Researcher: A tyrosine marks this site on the lipocalin-like domain-containing protein from Niastella, lining a patch where a binder phenylalanine rests.

The target sequence is MKRTFTKFLVLALLAVTSFTACKKSSNDVLTVTKDNLAATYTIISVKAKAPNTPEQDVTSSNFDACEMDDQIILKNDFTATYVDAGTQCSPVGGGSDVWAYNNGILTIAGEDFTVKSLTRGTLVLEQTANISGFVVTVTSTYRRY

The starting minibinder is MKIYFFLRPKRRRRRRFAGRLEVSEAVLKEVDGRRYEVYNVSLRSNDGGRSFLFRLLIELENQ

Backbone model:
Amino acid sequence: MKRTFTKFLVLALLAVTSFTACKKSSNDVLTVTKDNLAATYTIISVKAKAPNTPEQDVTSSNFDACEMDDQIILKNDFTATYVDAGTQCSPVGGGSDVWAYNNGILTIAGEDFTVKSLTRGTLVLEQTANISGFVVTVTSTYRRY
Amino acid sequence: MKIYFFLRPKRRRRRRFAGRLEVSEAVLKEVDGRRYEVYNVSLRSNDGGRSFLFRLLIELENQ
């Protein structure tokens, strides 16, 4: 009987230490795959960059406070859902569409984005435009859940 | 040649997925003897909604 209790205590101690050592960082880089892209996203920031200029935060020009907690849900079945979560805007939004991923390009609702970075906690998407011969880059950062 | 961003912190809304960058035609403006090409840059969603993102001013060099 005493040997059984002793073995149980050792196993419990090892389980506790193993559990704490297995925590994953939000900064962990993920391979960009359908399975890893399938997640829930909220907007953090939108930034614009033109040649020879500092990058500019343009988030507040595009998002109201009530839109900052809205969710984009990408599912493994290639459905995309926009959820008007938290404090709702007027009018209330929401909707469904499709998404796809192929060779560095994430397509959501028919619009293409370059996947710049995917980590456990973030998705960074890039779009570009040529304006008067200058390449202007728009970078959107999402929190990933 | 210098490039400037102009922002304004308001919008009309509907929620939507992130959209395509849409760039207006240039509008020429002159301020204090300096000439600019002015562009409005917006995001256009698949439902036809458009939201302002920023205005870009490209200073033209005097020739």

How do they meet?

Modeller: Every structure and outcome here is a computed prediction, and real binding may differ. That tyrosine is the target's Tyr82, and its partner is the binder's Phe17. The binder's strands cover hydrophobic target residues, including Ala48, Val58, Ile131 and Val138, while its arginine-rich loop runs past the target's Ser61 and Asp64.

Researcher: With that design as the parent, what does L56F do?

Modeller: The calculation disfavors it. On the binder's fifth strand, Leu56 rests against target Ile131. Phenylalanine also reaches target Ala50 and Val136, but binder Ile3 loses Ala50, Leu7 loses target Gln56, and Glu37 loses its hydrogen bond to target Ser132. The larger ring may displace its neighbors.

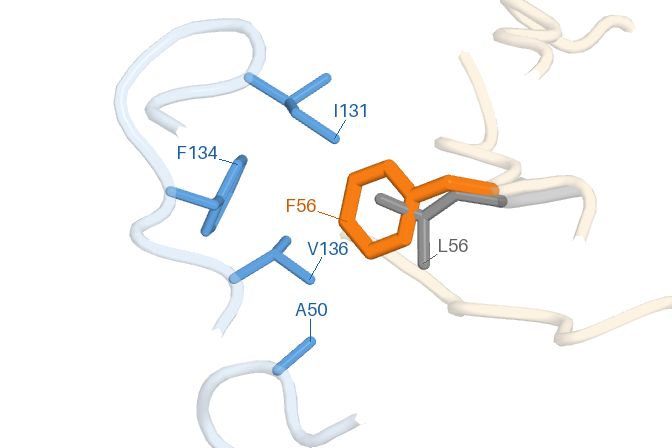
L56F near Ala50, Ile131, Phe134 and Val136, with the old side chain gray, the new one orange and target residues blue. In every panel, a dashed line is a polar contact in that particular model; a bond that most other predictions lack is treated as absent in the text.

Researcher: What about F5I, K10P and L56F together?

Modeller: That mutant is strongly disfavored. On the binder's first strand, isoleucine gives up Phe5's packing against target Lys49 and Ala50, though its backbone hydrogen-bonds to Gln56. The loop proline settles against target Ser60 and Ser61, and the losses seen with L56F recur.

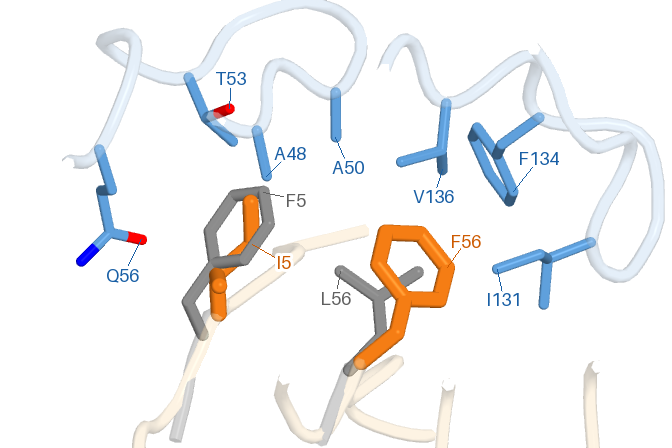
F5I and L56F with target Ala48, Ala50, Gln56 and Ile131.

Researcher: And R16M, F52N and F54Y?

Modeller: The calculation heavily disfavors them, and no reliable pose emerges. In the parent's fifth strand, Phe52 lies on target Ser61, and Phe54 among target Ala48, Val58, Val136 and Val138. A hydroxyl may suit that greasy patch poorly, but the substitutions cannot be separated.

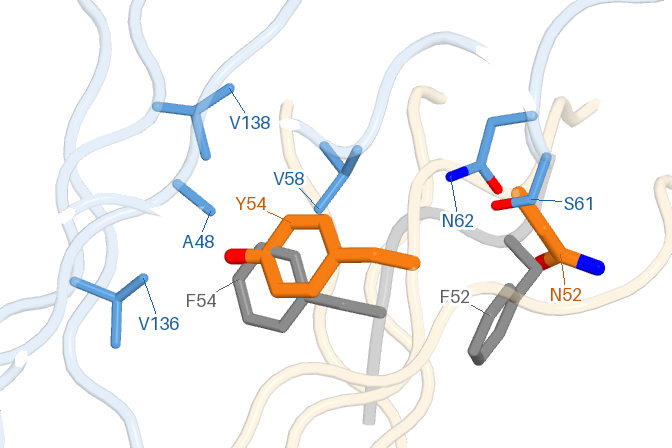
F54Y and F52N with target Ala48, Val58, Ser61 and Val138.

Researcher: How do R11L, R13K and F52Y fare?

Modeller: They are disfavored. Binder Arg11 lies against target Asp64, a suitable neighbor for a positive charge, whereas neither new loop residue holds a steady contact. Tyrosine only grazes target Ser61, where phenylalanine packs.

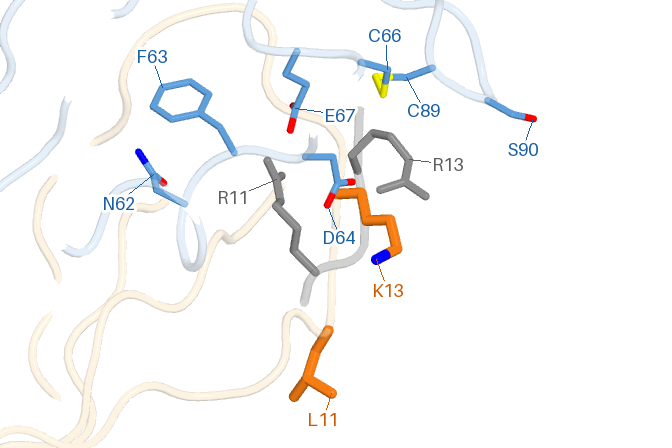
R13K and R11L with target Asn62, Asp64 and Glu67.

Researcher: What happens with R15F, L21S and V23Y?

Modeller: This set is strongly disfavored, and its placement is uncertain. On the parent's second strand, Leu21 covers target Gln127, Thr128 and Val138, and Val23 meets target Ile131. Serine plausibly strips away hydrophobic packing, and tyrosine may crowd it. The loop substitution, beside target Tyr82, could also contribute.

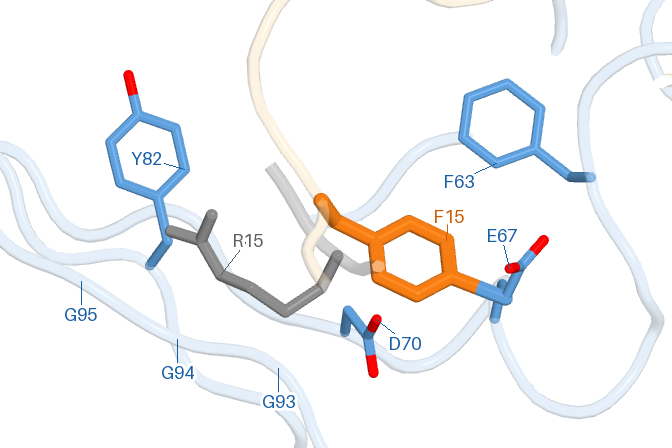
R15F with target Phe63, Glu67 and Tyr82.

Researcher: And L7Y, E37M and Y39F?

Modeller: These are also disfavored by a wide margin, with no dependable pose. Methionine cannot replace the hydrogen bond from Glu37, on the binder's fourth strand, to target Ser132. Binder Tyr39 loses its hydroxyl nearby, and loop residue Leu7, against target Gln56 and Val58, becomes bulkier. Any of these could matter.

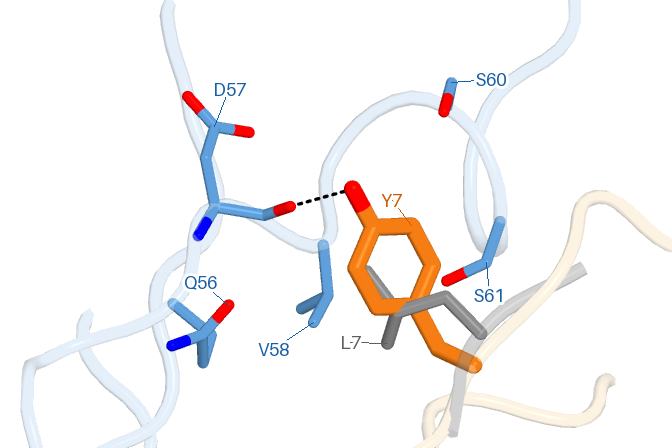
L7Y with target Gln56, Val58 and Ser61.

Researcher: What does I3V do alone?

Modeller: It is disfavored by the calculation. Ile3, on the binder's first strand, touches target Ala50, Thr53 and Phe134. Valine, one carbon smaller, keeps no stable contact here, suggesting insufficient reach in this parent.

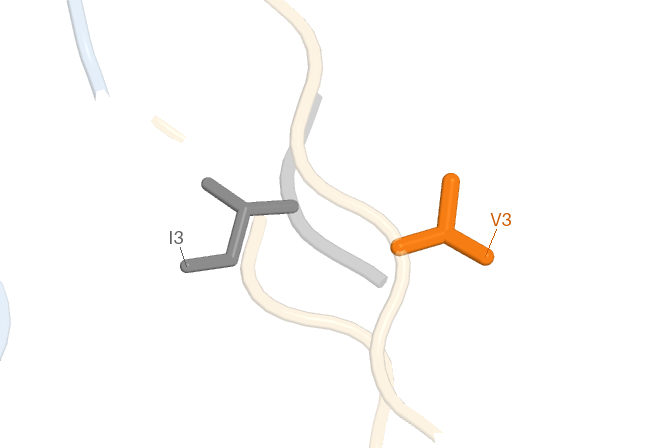
I3V, with the old binder laid onto the new pose and no target residue near enough to draw.

Researcher: How about I3L, R15Q and E37L?

Modeller: The calculation strongly disfavors this mutant and cannot place it with confidence. Leucine cannot make binder Glu37's hydrogen bond to target Ser132. The other substitutions might disturb packing at target Phe134 and Tyr82.

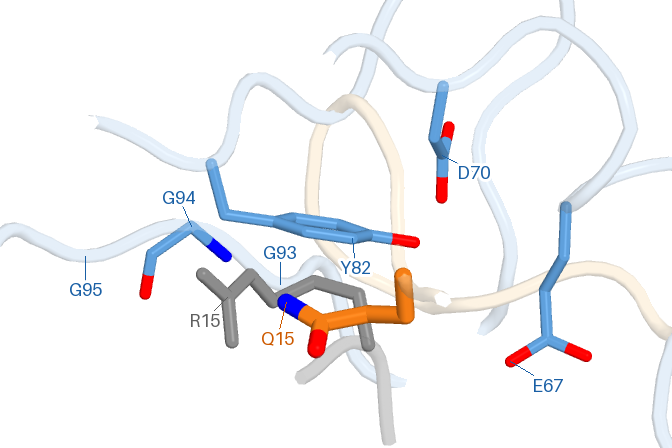
R15Q laid onto the parent's pose, with target Glu67, Asp70 and Tyr82.

Researcher: And L7V, R14Y and R15N?

Modeller: These loop substitutions are disfavored. Valine keeps target Val58 but loses Gln56, tyrosine meets target Glu67 instead of Pro91, and asparagine only brushes target Tyr82. The shortened side chains may leave the loop less well supported.

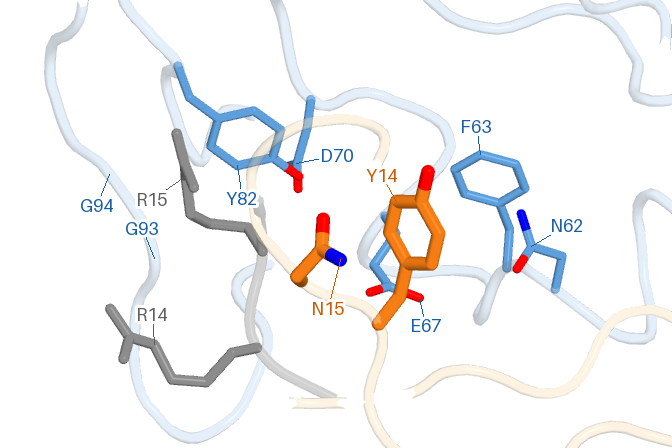
R15N and R14Y with target Glu67 and Tyr82.

Researcher: What comes of A18P, N46R and E61P?

Modeller: The calculation favors this mutant, which becomes the parent. Where the binder's loop residue Asn46 hardly reaches the target, arginine forms a salt bridge with target Asp97 and lies against Ala109 and Gly110. Binder Pro18 keeps target Phe113, adds Ile72 and may stiffen its loop, while binder Pro61 has no lasting contact. Charge pairing is a plausible reason, though it is not tested alone.

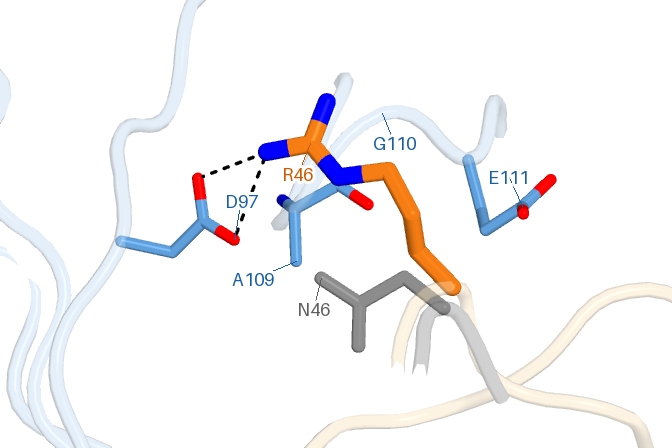
N46R with target Asp97, Ala109 and Gly110.

Researcher: What about R11Q, L43Q and F52K?

Modeller: They are neither favored nor disfavored, so the parent stays. Both glutamines hydrogen-bond to target Asn62, and Gln43, on the binder's fourth strand, also bonds to target Gln127. Lysine loses binder Phe52's packing on target Ser61 and its backbone bond to Asn62. Gains and losses may cancel.

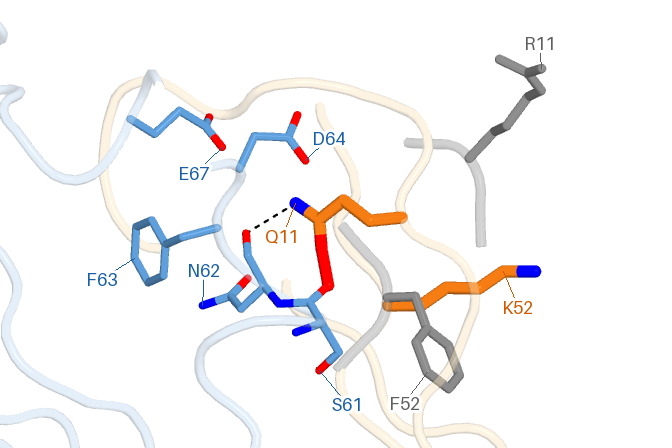
R11Q and F52K with target Ser61, Asn62 and Asp64.

Researcher: And F5Q, R12Y and Y39T?

Modeller: That combination is disfavored. Binder Phe5 spans target Ala48, Lys49, Ala50, Thr53 and Gln56, and glutamine holds none of them steadily. Binder Arg12's salt bridge to target Glu67 also disappears, and threonine retains target Ile131 but not Ser132.

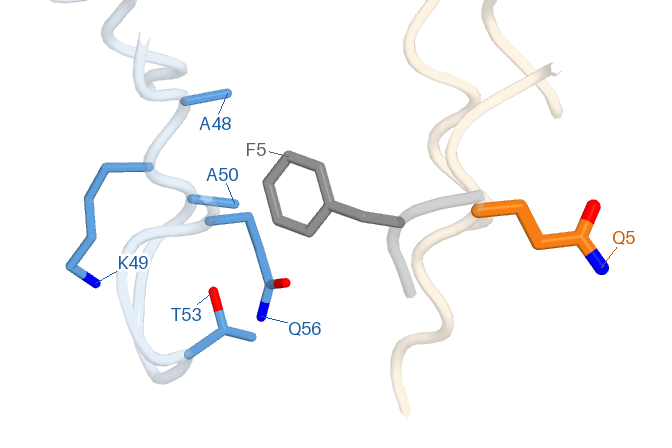
F5Q with target Ala48, Lys49, Ala50, Thr53 and Gln56.

Researcher: How do F5L, E37S and R46Q compare?

Modeller: The calculation disfavors them. Leucine keeps only target Ala48 and Gln56, suggesting that this surface suits a broad ring. Serine drops the hydrogen bond to target Ser132, and neutral glutamine forfeits the salt bridge to target Asp97.

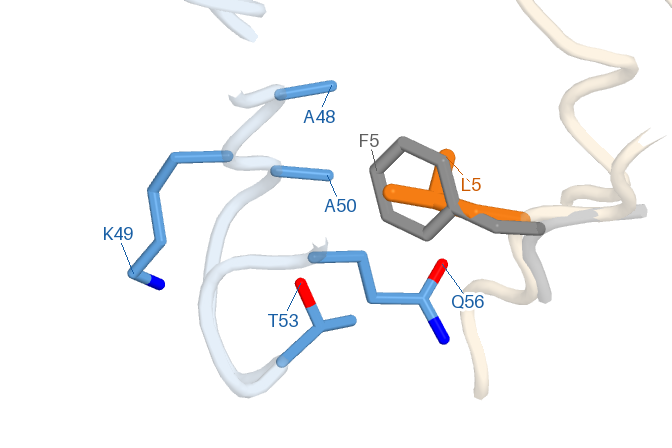
F5L with target Ala48, Ala50 and Gln56.

Researcher: What about I3V, R15L and L43Q?

Modeller: This mutant is favored, and all three substitutions carry forward. Binder Gln43 hydrogen-bonds to target Gln127, which leucine only skims. Valine keeps just target Thr53. Binder Leu15 loses arginine's bond to target Asn62, while its neighbor Arg16 gains one to the backbone of target Val92. Since I3V alone is disfavored in the starting design and L43Q also appears in a neutral mutant, context seems to matter.

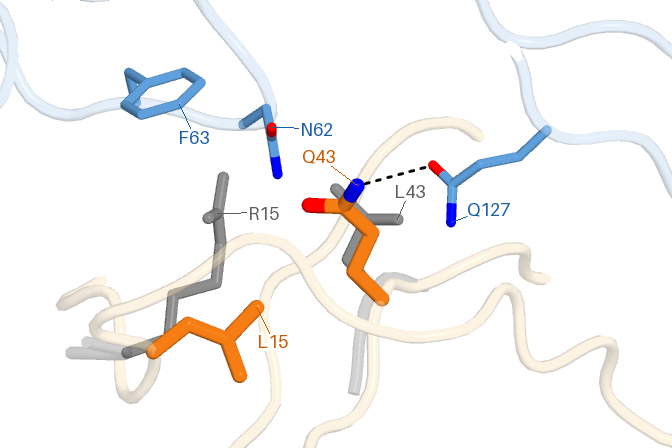
R15L and L43Q with target Asn62, Phe63 and Gln127.

Researcher: And M1Q, K10R and I58L?

Modeller: The calculation is about indifferent, and the parent is kept. Arginine extends the binder's loop contact from target Ser61 to Asn62, Phe63 and Asp64. At the binder's tip, glutamine mostly loses Met1's contact with target Phe134, perhaps offsetting that gain, while the fifth-strand leucine stays against that ring.

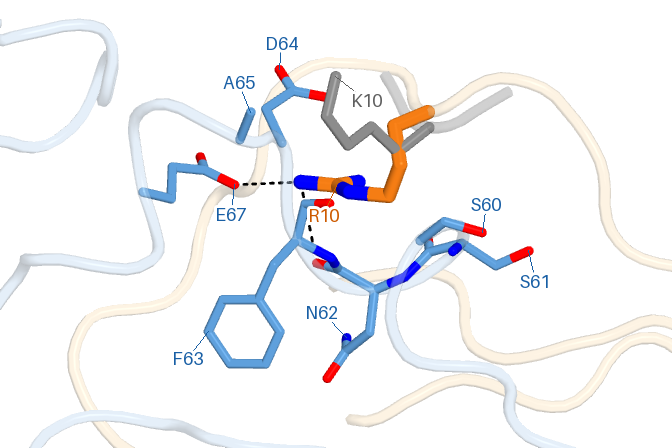
K10R with target Ser61, Asn62, Phe63 and Asp64.

Researcher: What does K10P do alone?

Modeller: It is favored by the calculation and is kept. Binder Lys10 leans on target Ser61, whereas proline fits against target Ser60, Phe63 and Asp64, and binder Arg13 gains contact with target Asn62. Proline may hold the loop in a matching shape. Its earlier pairing with F5I and L56F may have masked a benefit, although the parent also differs.

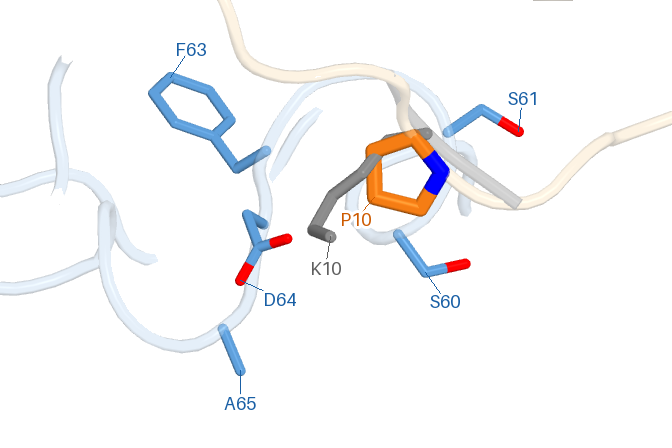
K10P with target Ser60, Ser61, Phe63 and Asp64.

Researcher: Which design is best overall?

Modeller: That one, which is strongly favored over the start and has a confidently predicted interface. It carries I3V, K10P, R15L, A18P, L43Q, N46R and E61P.

Its sequence is MKVYFFLRPPRRRRLRFPGRLEVSEAVLKEVDGRRYEVYNVSQRSRDGGRSFLFRLLIELPNQ

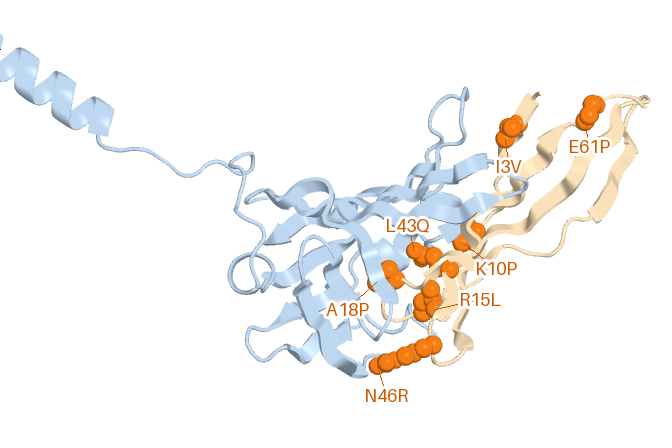
The final complex, with the target pale blue, the binder pale orange and side chains that differ from the start as orange spheres.

Researcher: So what does this target want from a binder?

Modeller: The predictions favor broad hydrophobic coverage: binder Phe5 over target Ala48 to Ala50, Phe54 and Leu21 around target Val138, and Phe17 beside target Tyr82, though Phe17 is never varied. Polar partners accompany that packing, with binder Arg46 at target Asp97, Arg20 at target Glu111, Gln43 at target Gln127 and Glu37 at target Ser132. Proline at binder position 10 is the only gain shown by a single substitution.

The predictions argue against enlarging binder Leu56 to phenylalanine. Less certainly, because those substitutions come in groups, they also argue against replacing the binder's Phe5, Phe52 or Glu37, or putting polar groups at its positions 21 and 54.